# Nanobody mutants against an Acidimicrobiaceae cupin domain

The target is a cupin type-2 domain-containing protein from Acidimicrobiaceae bacterium.

Target sequence: MSRTEFDRIRTEGGYDEPYVVDFAVRGNPEMHAHPFDAVLLMTSGEFTLKFESNEQQMRAGDLCMVEAGTLHAEVCNAGEAIAIAAARPVSS

Starting nanobody, numbered sequentially along the chain: EVQLVESGGGVVQPGGSLRLSCAASGSTSGIYAMAWYRQAPGKQRELVALIMRSGRISSADSVKGRFTISRVNAKDTVYLQMNSLRPEDTALYYCYMYDLRNRRADDYWGQGTLVTVSS

Structure prediction before any mutation:
């Protein structure tokens, strides 16, 4: 997925301005949830995004959306896993 | 490292007001969201209010219209203005910060500040 397509999804979905994250540094390998929706586009490297019942390998060009309250973990065994990410608050 | 200190709790009568503060110290430039949570005796910790780096906010339905989250421009202090307090608002209130540099969420919980609403 291109950066242009990511920015369209982000803008249409009402997400805030994106930020750069490296899951090799910021990843939390323990199950957790956040109270906001997040969308990310991988730009380099790789990591495994784990959910309660499945997991998804994330590599450059892959997009993922994590809804507020969804339990997930970020497991990175690579030296980098860089993404552009954006968040939005939920209206409840 | 970032450290969080909550303050402003106390005992107040129903209908009263309190203003909670959360002061962050250390390297705060990576914080992109800040939240207030609460935990009443025998209940799970619940989200009360959230403020994004952009300034956009959300709050739990049970406090909407009564509580307002805000922050100072420098991102070092977050407030929770609590109006029209009810006995069910009695809880230990925790500040939490979502930081791009922090690997572990539990490192951003303080001891909390107690709010007691009673006649």
């Amino acid at each position: 997925m291109s950066r242009t397509e990511f920015d369209r999804i982000r803008t249409e979905g009402g997400y805030d301005e994106p930020y750069v994250v490296d899951f090799a540094v910021r990843g939390n390998p323990e199950m957790h949830a956040h109270p906001f929706d997040a969308v990310l586009l991988m730009t380099s490297g790789e990591f495994t995004l784990k959910f309660e019942s499945n997991e998804q390998q994330m590599r450059a060009g892959d997009l993922c959306m994590v809804e507020a309250g969804t339990l997930h973990a970020e497991v990175c065994n690579a030296g980098e896993a860089i993404a552009i990410a954006a968040a939005r608050p939920v209206s409840s | 490292e970032v450290q969080l200190v909550e303050s402003g709790g106390g005992v107040v009568q129903p209908g009263g007001s309190l203003r909670l503060s959360c002061a962050a110290s250390g390297s705060t430039s990576g914080i992109y969201a800040m939240a207030w949570y609460r935990q009443a005796p025998g209940k799970q910790r619940e989200l009360v209010a959230l403020i994004m780096r952009s300034g956009r906010i959300s709050s739990a339905d049970s406090v909407k219209g009564r509580f307002t989250i805000s922050r100072v421009n420098a991102k070092d202090t977050v407030y929770l203005q609590m109006n029209s307090l009810r006995p069910e608002d009695t809880a230990l209130y925790y500040c939490y910060m979502y930081d791009l540099r922090n690997r572990r969420a539990d490192d951003y919980w303080g001891q909390g500040t107690l709010v007691t609403v009673s006649s």

All structures and changes in binding described here are computed, not measured.

Mutant 1. With M52F/S58L, the binder is a far weaker predicted hit than the starting baseline. In that baseline, CDR2 residue M52 rests against target F36, A87 and P89, while S58 only grazes target P89 and V90. The mutant has no reliable pose. A rigid ring may fit poorly where flexible methionine sits, but either change could be responsible.

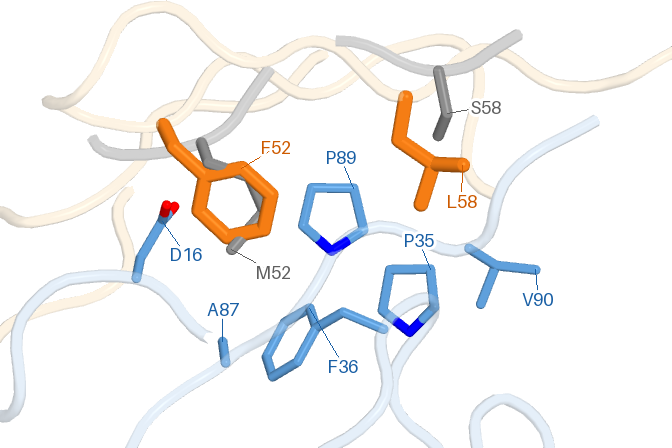
M52F/S58L near target F36, A87, P89 and V90, with old side chains in gray, new ones in orange and target residues in blue. These views use one predicted model apiece and draw its polar contacts as dashes; some don't hold up in repeat predictions, and the text doesn't count them.

Mutant 2. A33G seems unfavorable to predicted binding. A33, in CDR1, lightly touches target F36, and the glycine mutant cannot be placed with confidence. Losing the methyl group may remove a small nonpolar contact or loosen the loop.

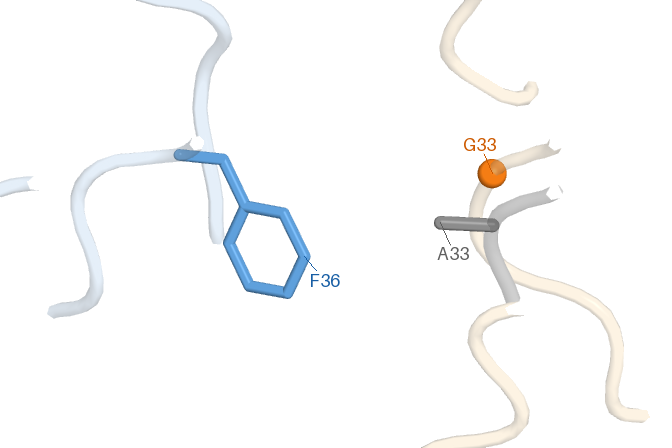
A33G beside target F36.

Mutant 3. S58F is probably looser than the baseline, according to the prediction. The serine sits at the edge of target P89 and V90, and no dependable pose emerges with phenylalanine. A large ring may be awkward to accommodate here.

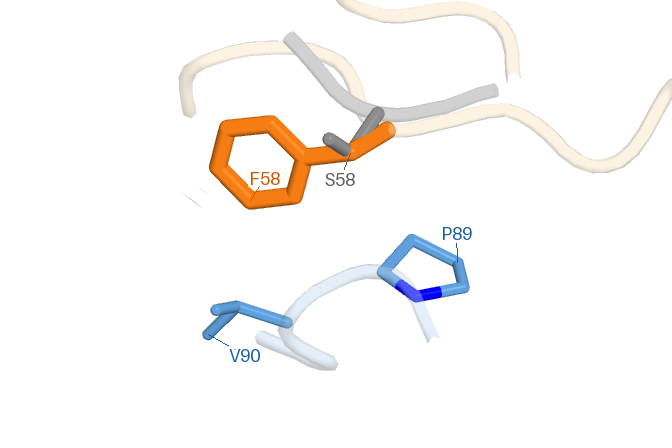
S58F with target P89 and V90.

Mutant 4. For S58V/R104K, predicted binding is steady, so the baseline stays. V58 lies against target P89, V90 and S91, while CDR3 position 104 makes no lasting contact as either residue. Binder L50 loses target F36 and binder R103 loses target V25, which may offset the new packing.

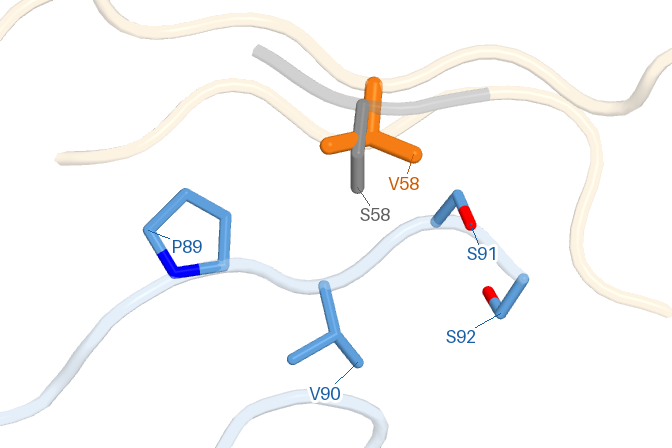
S58V with target P89, V90, S91 and S92.

Mutant 5. With R56H/R103P in place, the modelled binder plausibly binds the target worse. In CDR2, R56 forms a salt bridge with target D16, hydrogen-bonds to the target's G14 backbone and leans on its P89. In CDR3, R103 hydrogen-bonds to the backbone of target A24 and V25. Histidine is shorter and mostly uncharged, and proline donates no hydrogen bond, but with no trustworthy pose the two effects cannot be separated.

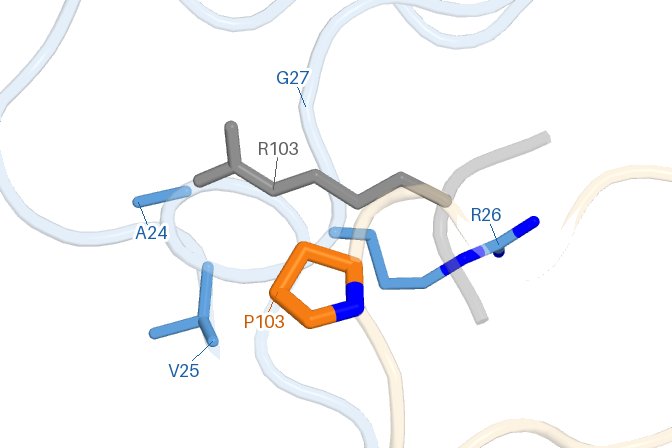
R103P with target A24, V25, R26 and G27.

Mutant 6. In short, the prediction for M52E is much worse. No convincing pose remains once a carboxylate replaces the methionine against target F36, A87 and P89. This lone change suggests that the nonpolar patch tolerates a buried charge badly, perhaps more so with acidic target D16 nearby.

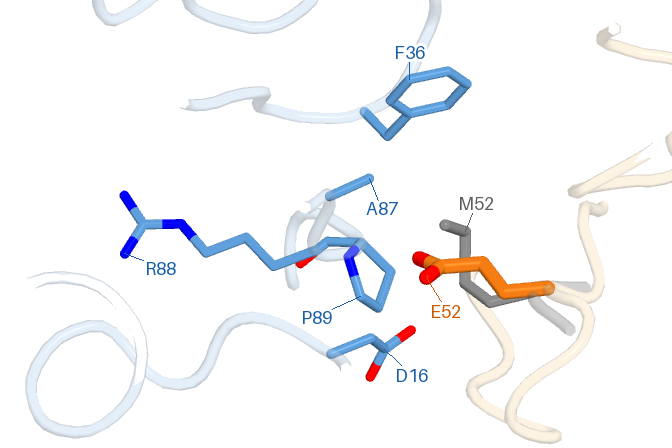
M52E laid onto the baseline pose, with target D16, F36, A87, R88 and P89.

Mutant 7. The M52R/S58I binder is a far weaker computed hit than the baseline. Arginine brings a positive charge to methionine's nonpolar patch, isoleucine adds bulk beside target P89 and V90, and the pose is again uncertain. Neither change is isolated, though every replacement of M52 so far accompanies a large drop.

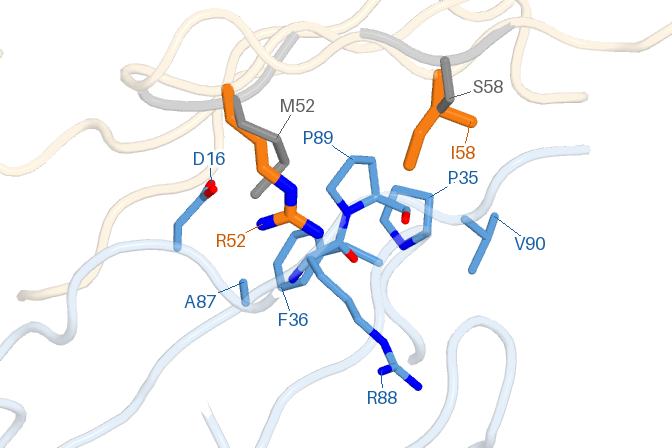
M52R/S58I laid onto the baseline pose, with target F36, A87, P89 and V90.

Mutant 8. L50V/R53K/R103P appears favorable to predicted binding and becomes the baseline. In CDR2, the shorter V50 keeps target P35 but gives up F36, and position 53 has no stable contact before or after. P103 drops the arginine's hydrogen bonds and only brushes target V25 and R26. Binder S58 gains target V90, and binder Y96 takes over from Y98 on target P35. No single change can be credited, but proline is tolerable here, which casts suspicion on R56H in mutant 5.

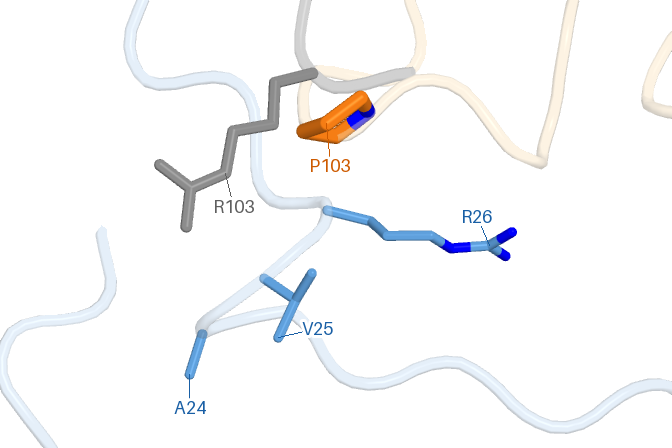
R103P with target A24, V25 and R26.

Mutant 9. Y96G/P103L is predicted to be looser than the baseline. Glycine removes the CDR3 ring that covers target P35, and binder L100 loses its backbone hydrogen bond to target R26. L103 now lies against that arginine, and binder M52, K64 and Y98 gain contacts with target A87, S92 and P35, respectively. Losing the ring-on-proline packing may outweigh these gains.

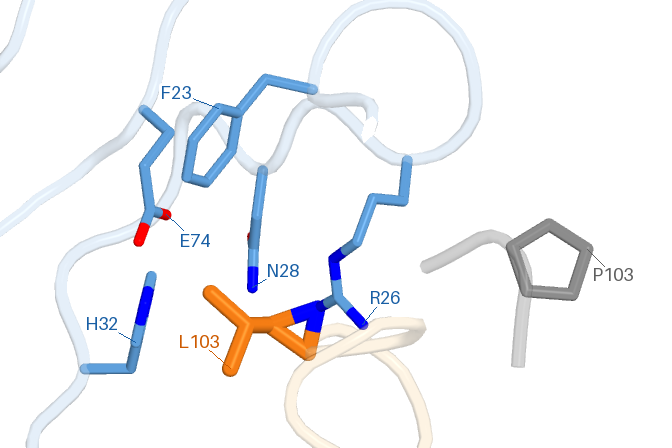
P103L with target F23, R26 and N28, the baseline binder laid onto the new pose.

Mutant 10. For Y32F/L100A/R104G, computed binding is lower. F32, in CDR1, keeps the tyrosine's contacts with target Y19, F36 and A87. A100, in CDR3, retains the backbone hydrogen bond to target R26 but no longer reaches Y19, and G104 gives up light contact with target V25 through N28. The shortened CDR3 side chains are the likelier cause, though neither is tested alone.

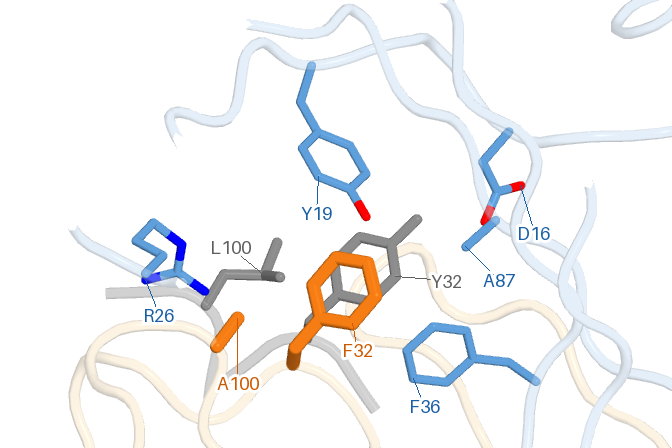
Y32F/L100A with target Y19, R26, F36 and A87.

Mutant 11. With Y32L, the binder is expected to bind the target better, and the change is kept. Leucine holds on to target Y19 and F36 but leaves A87. Binder M52 gains target R88, while binder Y98 loses target H34. Position 32 evidently needs no ring, and a smaller nonpolar side chain may let its neighbors settle more closely.

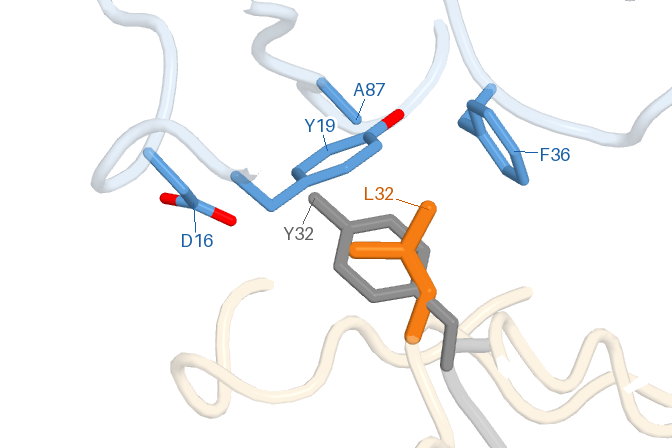
Y32L with target Y19, F36 and A87.

Mutant 12. In a word, A33V is neutral in the prediction, and it is not kept. Both alanine and valine sit against target F36, though binder L32 loses that contact in the mutant. Together with A33G, this suggests that a small nonpolar side chain helps and extra bulk adds nothing.

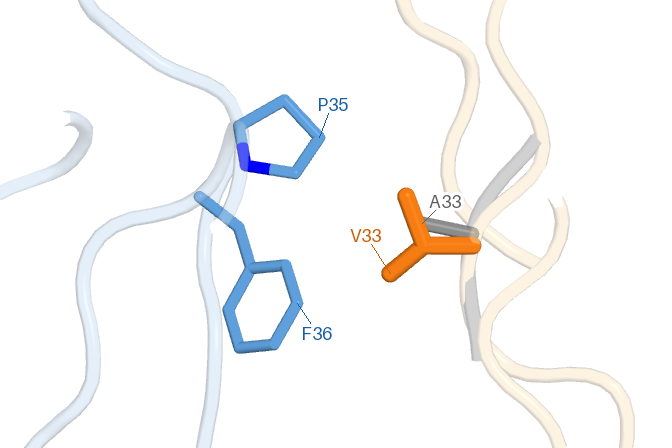
A33V with target P35 and F36.

Mutant 13. The S29F/P103R binder is a stronger predicted hit and becomes the baseline. CDR1 position 29 makes no persistent contact as either residue. The restored R103 takes up a new site, lying along target V20, V21 and D22 and forming a backbone-to-backbone hydrogen bond with D22, which proline, lacking an amide hydrogen, could not donate. Binder V50 gains target P89 and binder R56 packs against target G14, while binder L32 loses target F36. The new strand contact is a plausible cause, although S29F may contribute indirectly.

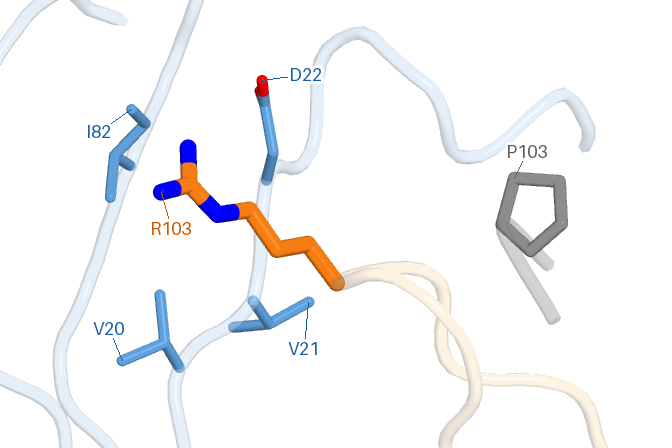
P103R with target V20, V21, D22 and I82, the baseline binder laid onto the new pose.

Mutant 14. Y98Q/R103K seems inconsequential for predicted binding and is not carried forward. In CDR3, Q98 meets target F36 as the tyrosine does, and K103 reproduces the arginine's strand contacts, backbone bond included. Binder R104 gains hydrogen bonds to target V25 and R26, and binder L32 regains target F36, while several CDR2 contacts fade. Either long, basic side chain appears to serve at 103.

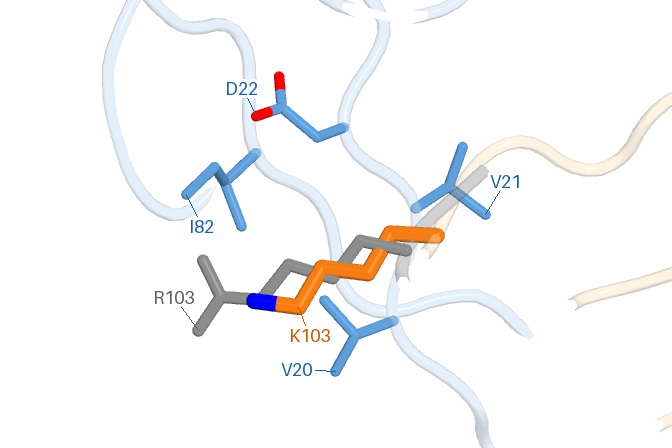
R103K with target V20, V21, D22 and I82.

Mutant 15. D99L/R101N is probably tighter than the baseline in the model, and both changes are kept. Neither CDR3 position has a steady target contact before or after. The gains lie elsewhere: binder S54 adds a backbone hydrogen bond to target D16, binder Y96 hydrogen-bonds to target H34, and binder D106 forms a salt bridge with target R26. The loop may be reshaped, but the contacts do not show how.

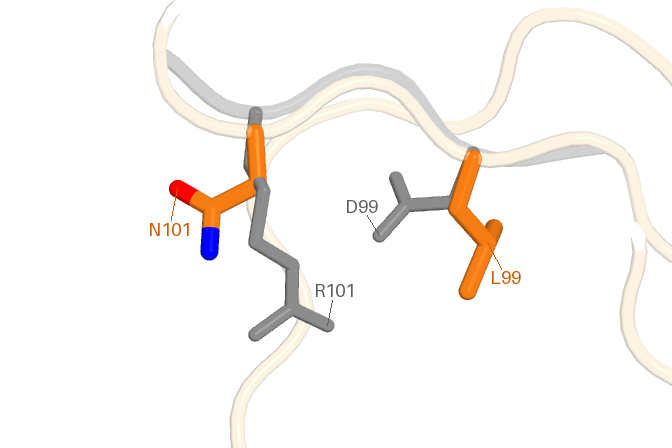
D99L/R101N, with no target residue close enough to be drawn.

Mutant 16. For Y96F, predicted binding holds steady, and the baseline keeps its tyrosine. Phenylalanine still covers target P35 but cannot hydrogen-bond to target H34, while binder R104 gains a bond to the target's V25 backbone. The hydroxyl appears dispensable as long as the ring remains.

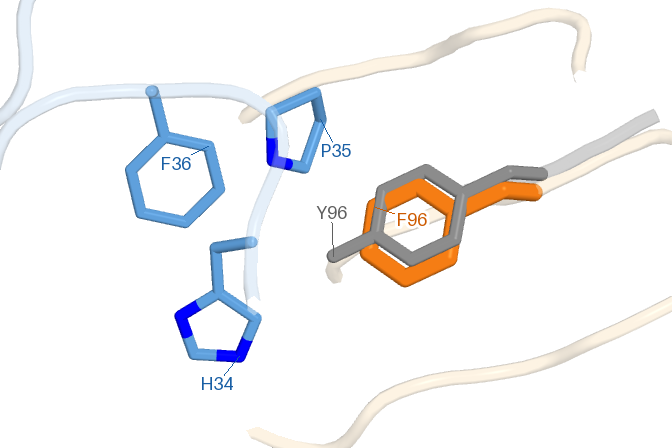
Y96F with target H34, P35 and F36.

Mutant 17. With S58F/Y96T in place, the binder is predicted to bind the target far worse. F58 still touches target V90 but loses the serine's hydrogen bond to its backbone. T96 reaches neither H34 nor P35 of the target. Binder Y98 picks up target P35, but binder A35 loses it and binder V50 loses target P89. Both changes may contribute, since S58F alone and the earlier mutant lacking a ring at 96 also fare poorly.

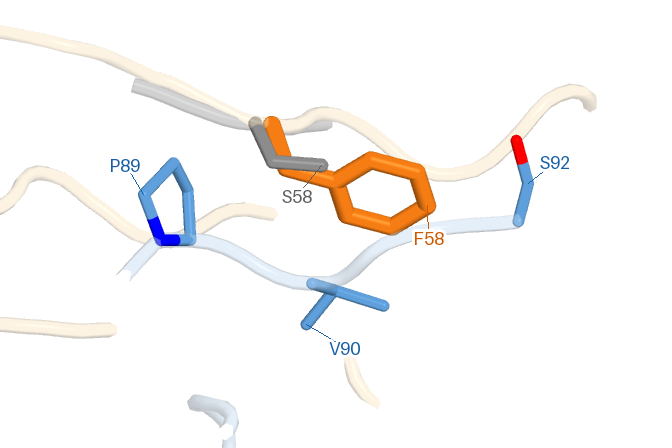
S58F with target P89, V90 and S92.

The best design overall is mutant 15, which carries S29F/Y32L/L50V/R53K/D99L/R101N relative to the start. It has a confidently modelled interface and far better predicted binding than the starting nanobody.

Final sequence: EVQLVESGGGVVQPGGSLRLSCAASGSTFGILAMAWYRQAPGKQRELVAVIMKSGRISSADSVKGRFTISRVNAKDTVYLQMNSLRPEDTALYYCYMYLLNNRRADDYWGQGTLVTVSS

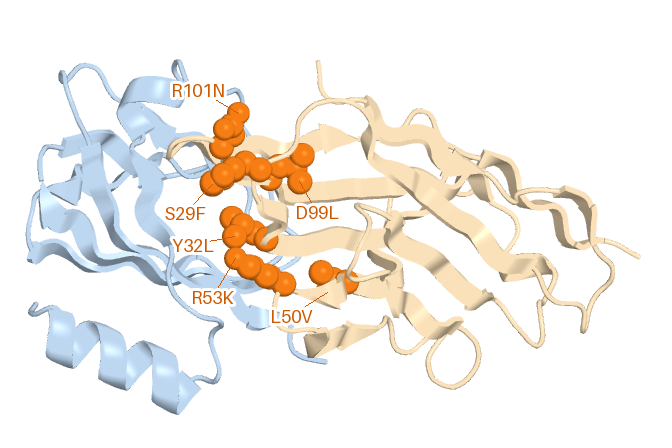
The whole final complex, with the target in pale blue, the binder in pale orange and side chains that differ from the start as orange spheres.

The predictions favor nonpolar cover over target P35, F36 and the stretch from A87 to P89. On the binder, that means methionine at 52, alanine or valine at 33 and an aromatic ring at 96, supported by A35, Y37, L47, V50 and Y98, although glutamine appears tolerable at 98. Target Y19 is met by leucines at binder positions 32 and 100, with leucine preferred over tyrosine at 32.

Around this core, the favored design places binder S54 and R56 against target D16 and G14, a small residue at 58 beside target V90, and R104 and D106 at target R26. Arginine or lysine at binder position 103 lies along target V20 to D22 with a backbone hydrogen bond. The predictions argue against glutamate at 52, glycine at 33 and phenylalanine at 58. Less certainly, because these changes come only in combinations, they also disfavor arginine or phenylalanine at 52, histidine at 56, loss of the ring at 96, and trimming 100 and 104.